Client: My target is an HTH araC/xylS-type domain-containing protein from Niastella, possibly just one domain of it: MNKDEPQPEADSANVDLIRSRLNNFMLQQQPFLKPHYKLKDLAEDLQMPLHQLSAFLNKRLGMHFTDYLNQFRIKYCEDLIKNEKPGKINMKDLVAKCGFHNRNTFTTAFKKFTGKTPSDYVRNRLYM

My starting design is a 64-residue minibinder: SEQKRKAEEIFREAKRAIKEAKSAEEMMRVIREAEKKFEKIGLKGSKLNQYLIKLYSVVRKKQQ

How does it sit?

Consultant: All structures and binding outcomes here are computed, not measured. The binder's second helix sets Arg32 against target Asp16 and Glu35 against target Arg19. On its third helix, Ser46 and Asn49 hydrogen-bond to target Gln71, Ile53 rests against target Gln71, Phe72 and Lys75, and Tyr56 and Arg60 reach target Leu27.

Client: What happens to affinity when p.Arg60Tyr is introduced into the binder?

Consultant: Predicted affinity falls. The flexible arginine lies against target Leu27, whereas with the rigid tyrosine the binder cannot be placed reliably, so its new contacts are unknown.

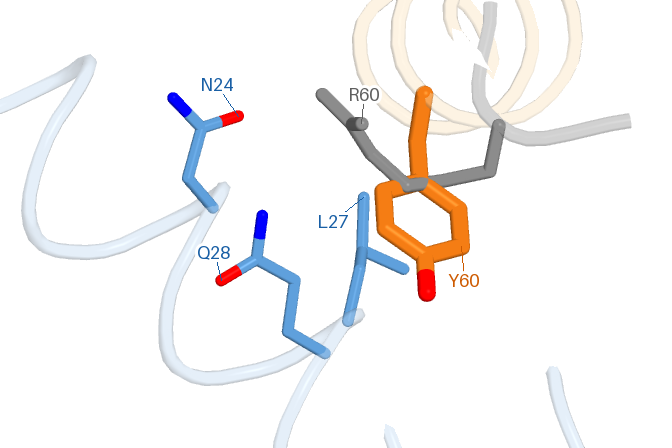
The p.Arg60Tyr site near target Asn24, Leu27 and Gln28, with the old side chain gray, the new one orange and target residues blue. In every panel, a dashed line is a polar contact in that particular model; the discussion ignores those that don't recur across predictions.

Client: Does the p.Asn49Asp mutant bind less well than the current lead, still the starting design?

Consultant: Yes, far less well in the prediction. Asn49 hydrogen-bonds to target Asn23 and Gln71 and touches Met63. The mutant has no dependable arrangement, perhaps because aspartate removes a hydrogen-bond donor and brings charge into the interface.

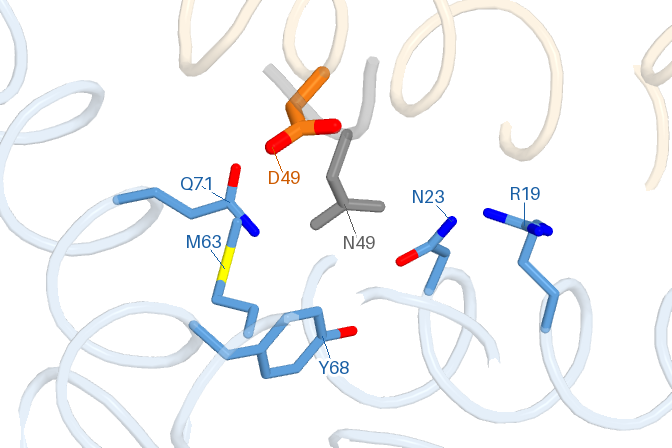
The p.Asn49Asp site with target Arg19, Asn23, Met63, Tyr68 and Gln71.

Client: Does p.Glu39Asp reduce binding?

Consultant: No, predicted binding holds. Glu39, on the second helix, only grazes target Arg19, and the shorter aspartate makes no lasting contact, so little seems to be lost. The lead is unchanged.

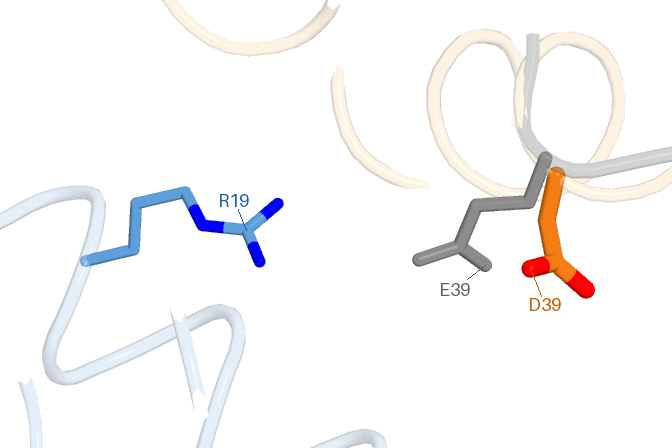
The p.Glu39Asp site with target Arg19.

Client: Is the mutant with p.Ser46Tyr and p.Leu52Phe tighter or looser than the current lead?

Consultant: Neither; modelled affinity about matches it. Tyr46 keeps the backbone hydrogen bond to target Gln71 and adds contact with Phe113, while binder residue 52 trades target Arg19 for Asn23. The rings are tolerated together but are not kept.

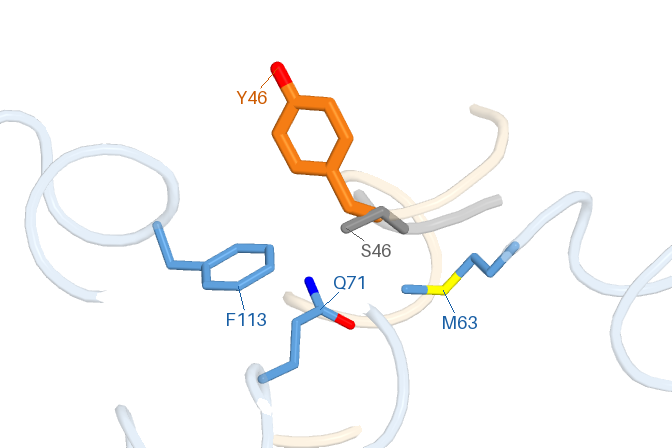
The p.Ser46Tyr site with target Met63, Gln71 and Phe113.

Client: Following p.Leu52Lys and p.Arg60Trp, how does the binder compare?

Consultant: It is predicted to bind much worse. Leu52 lies against target Arg19 and Arg60 against target Leu27, but the mutant's placement is uncertain. Lysine might repel Arg19, or tryptophan might be too bulky; neither can be blamed alone.

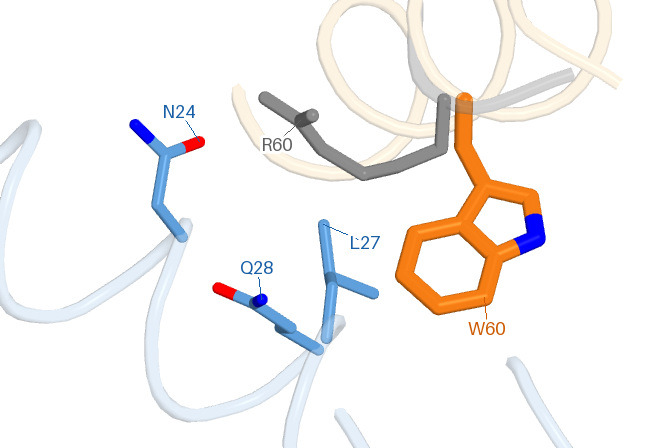
The p.Arg60Trp site with target Asn24, Leu27 and Gln28, the mutant overlaid on the earlier design's pose.

Client: What does p.Asn49Tyr do to affinity?

Consultant: Computed affinity falls sharply. No trustworthy arrangement replaces the asparagine's bonds to target Asn23 and Gln71. With both a large ring and a similarly sized acid faring badly, the site probably needs a small, neutral amide.

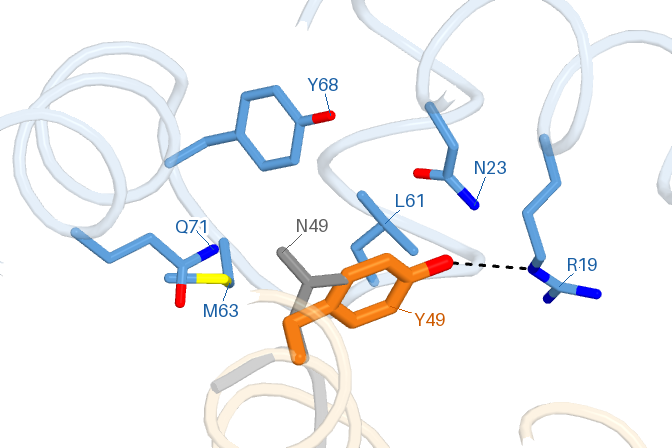
The p.Asn49Tyr site with target Arg19, Asn23, Leu61, Met63, Tyr68 and Gln71.

Client: Does the p.Gln50Ile mutant bind less well than the current lead?

Consultant: Yes, less well, as modelled. Gln50, on the third helix, hydrogen-bonds to the backbone of target Phe113. Isoleucine's side chain cannot do that, which may explain the drop, though the mutant's position is unresolved.

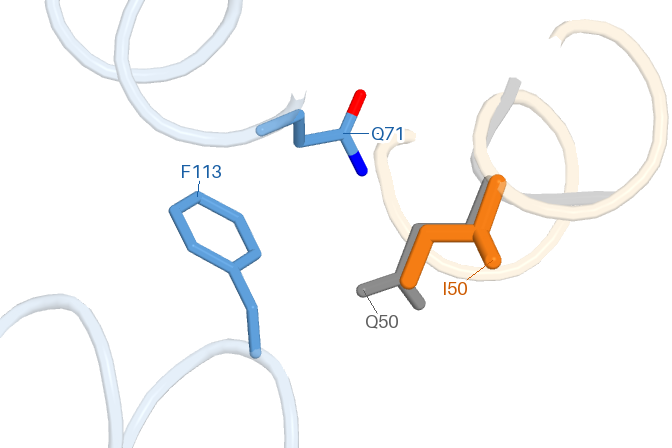
The p.Gln50Ile site with target Gln71 and Phe113.

Client: Do p.Ser46Arg and p.Tyr56His together reduce binding?

Consultant: Yes, a large reduction is predicted. Ser46 bonds through its backbone to target Gln71, and Tyr56 covers target Ser20, Asn23 and Leu27. The mutant finds no convincing fit, and either the added charge or the smaller, polar ring could be responsible.

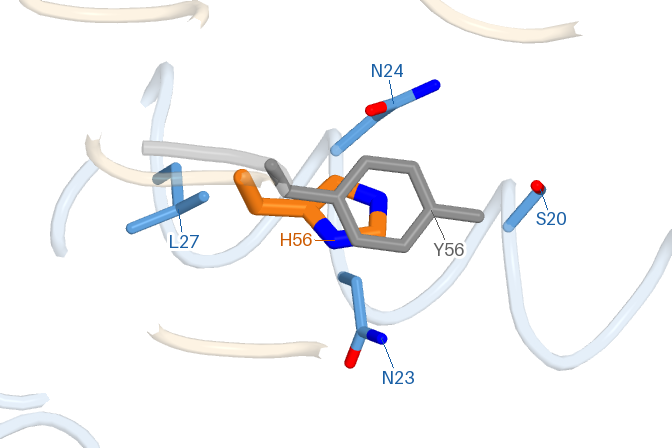
The p.Tyr56His site with target Ser20, Asn23, Asn24 and Leu27.

Client: Is the p.Ser46Asn mutant a tighter or a looser binder?

Consultant: Tighter, by prediction. Asparagine retains serine's backbone bond to target Gln71, adds hydrogen bonds to target Asp67 and Gln71, and touches Phe113. Its longer, polar side chain apparently reaches partners that serine misses. This becomes the current lead.

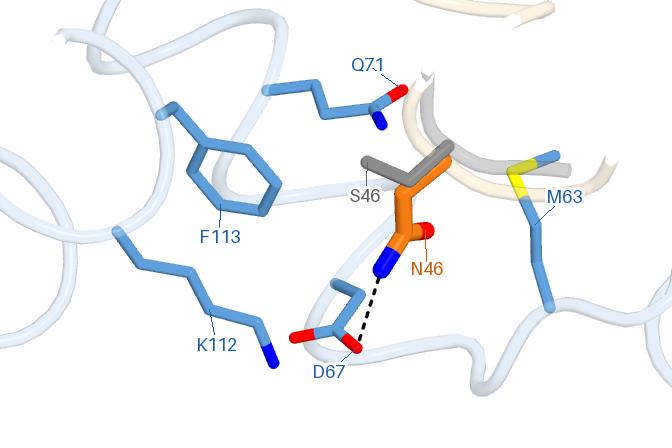
The p.Ser46Asn site with target Met63, Asp67, Gln71, Lys112 and Phe113.

Client: Following p.Tyr56Phe, how does the binder compare with that lead?

Consultant: It is expected to bind better, and the replacement is carried forward. In that lead Tyr56 touches target Ser20 and Asn23; Phe56 meets target Asn23, Leu27 and Phe72. Dropping the hydroxyl plausibly lets the ring settle into this hydrophobic patch. Binder Met28 also gains target Asn24 and Leu27, and Glu35 bonds to target Asn23, although Asn46 loses target Asp67.

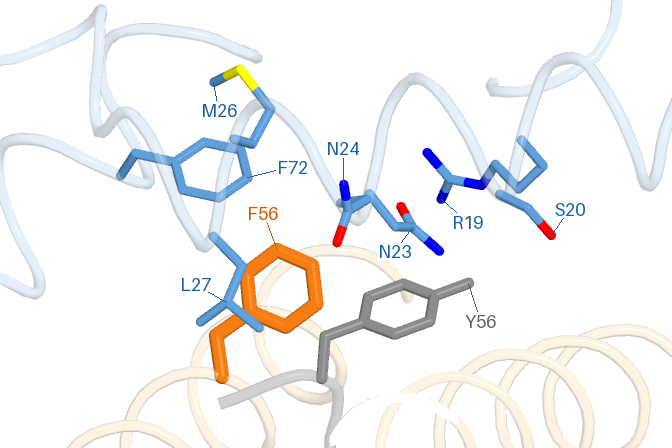
The p.Tyr56Phe site with target Arg19, Ser20, Asn23, Asn24, Met26, Leu27 and Phe72.

Client: What happens to affinity when p.Arg60Tyr goes into this lead?

Consultant: Predicted affinity falls steeply. Tyrosine keeps arginine's contact with target Leu27 and adds Gln28, but binder Met28 loses target Asn24 and Leu27, and Glu35 loses its bond to target Asn23. The ring may disturb how the second helix sits.

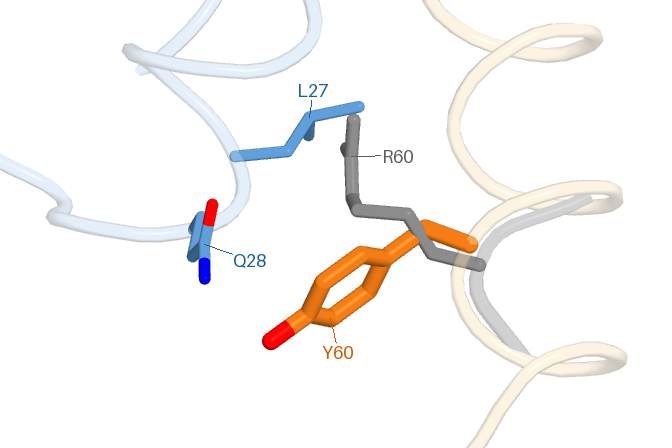
The p.Arg60Tyr site with target Leu27 and Gln28, the old binder overlaid on the new pose.

Client: Does a mutant combining p.Glu35Asp and p.Arg60Tyr bind less well than the current lead?

Consultant: Yes, it is computed to bind less well. Asp35 keeps the salt bridge to target Arg19, but loses the bond to target Asn23 and sits near the like-charged target Asp16. Tyr60 touches target Gln28 instead of Leu27, and binder Met28 again loses its contacts. This resembles tyrosine alone, so the aspartate need not be the cause.

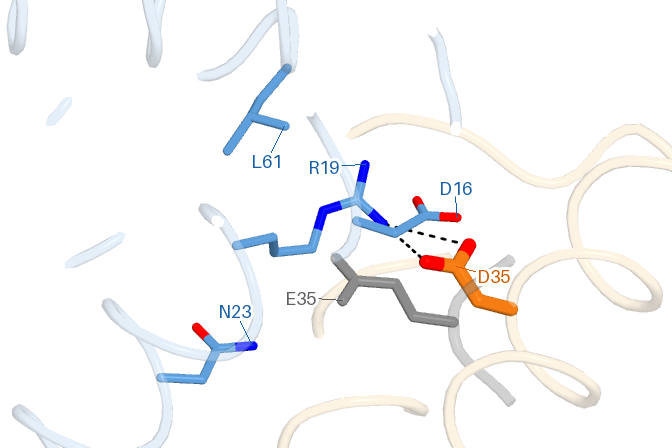
The p.Glu35Asp site with target Asp16, Arg19, Asn23 and Leu61.

Client: Does p.Lys44Ser reduce binding?

Consultant: No, modelled binding holds, and the lead stays. Lysine and serine alike only brush target Leu61 from the binder's loop, so this side chain seems to matter little.

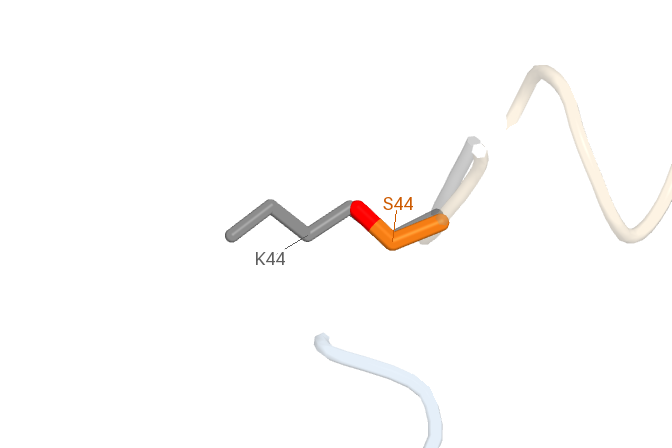
The p.Lys44Ser site, with no target residue close enough to be drawn.

Client: With p.Ala24Val and p.Arg32Asn, is the binder tighter or looser?

Consultant: Much tighter, in the prediction, and this becomes the current lead. Both sit on the second helix. Arg32 forms a salt bridge with target Asp16 but lies near the positive target Arg19. Neutral Asn32 rests against target Arg19 and Ser20 and hydrogen-bonds to Asn23. Val24 just reaches target Gln28, where alanine has no lasting contact. Relieved repulsion and the new bond may help, but neither replacement is tested alone.

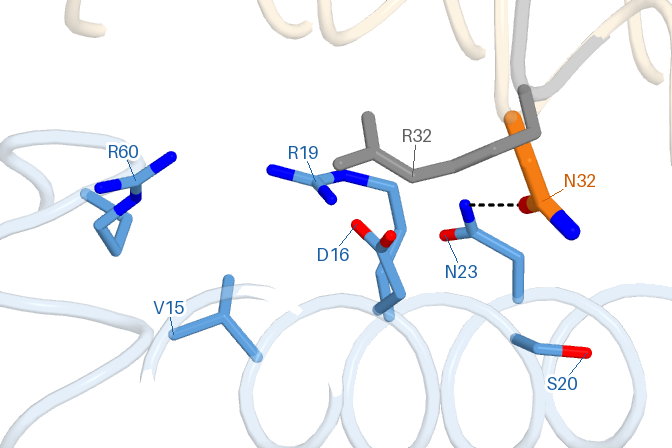
The p.Arg32Asn site with target Val15, Asp16, Arg19, Ser20, Asn23 and Arg60.

Client: Following p.Asn49Gln, how does the binder compare?

Consultant: It is predicted to bind far worse. Glutamine still touches target Met63, Tyr68 and Gln71, but asparagine's hydrogen bond to Gln71 disappears, as does the backbone bond from binder Asn46. Even with the amide kept, the extra methylene seems to spoil the geometry.

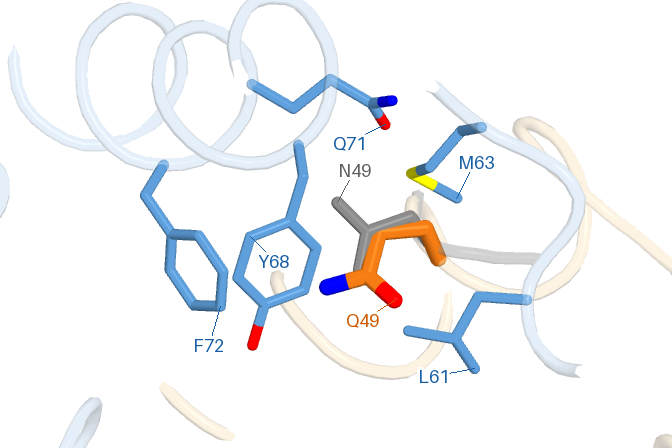
The p.Asn49Gln site with target Leu61, Met63, Tyr68, Gln71 and Phe72.

Client: What happens to affinity with p.Met28Gly and p.Glu35Asp?

Consultant: Computed affinity holds steady. Glycine gives up most of Met28's contact with target Asn23, Asn24 and Leu27, while binder Ile31 moves against Asn23 and Leu27. Asp35 loses target Leu61, keeps target Arg19 and Asn23, and adds a salt bridge to the target's Arg60. Gains and losses may cancel, and the pair is not kept.

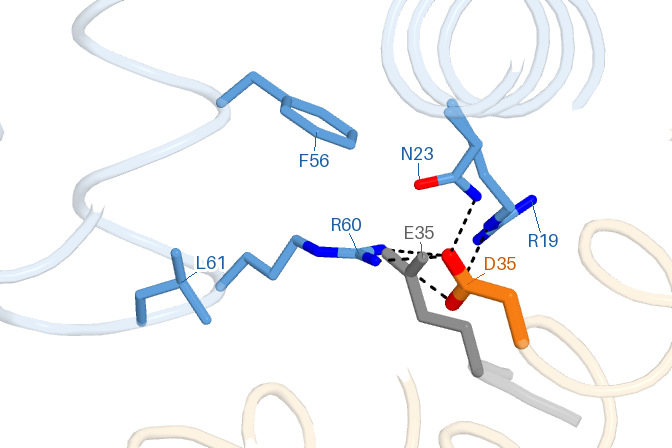
The p.Glu35Asp site with target Arg19, Asn23, Phe56, Arg60 and Leu61.

Client: Which design is best overall?

Consultant: The one carrying p.Ala24Val, p.Arg32Asn, p.Ser46Asn and p.Tyr56Phe, with a confidently modelled interface and far better predicted binding than the start: SEQKRKAEEIFREAKRAIKEAKSVEEMMRVINEAEKKFEKIGLKGNKLNQYLIKLFSVVRKKQQ

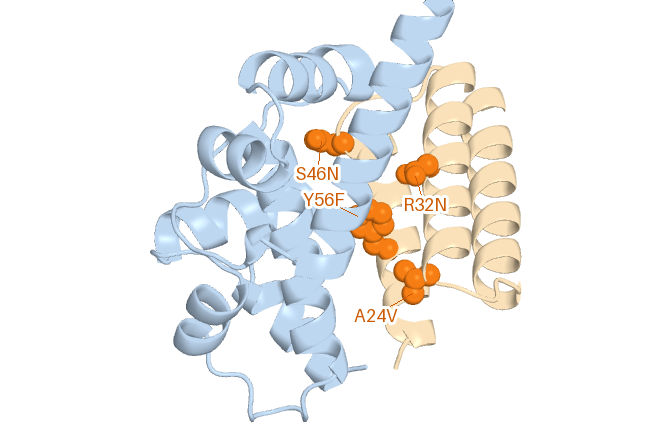
The whole final complex, with the target pale blue, the binder pale orange and side chains that differ from the start as orange spheres.

Client: So what does this target want from a binder?

Consultant: The predictions favor small, neutral amides around target Gln71: asparagine at binder position 46, and especially at 49, where aspartate, tyrosine and glutamine all cost heavily. They favor hydrophobic side chains around target Leu27 and Phe72, with Phe56 preferred over tyrosine and the untested Ile53 alongside. Near target Arg19, they favor an acid at binder position 35 and Asn32, the latter judged only together with Val24. Binder positions 39 and 44 tolerate the shorter side chains tried. They disfavor isoleucine in place of the polar Gln50, aromatic rings in place of the binder's Arg60, and the pairing of Arg46 with His56.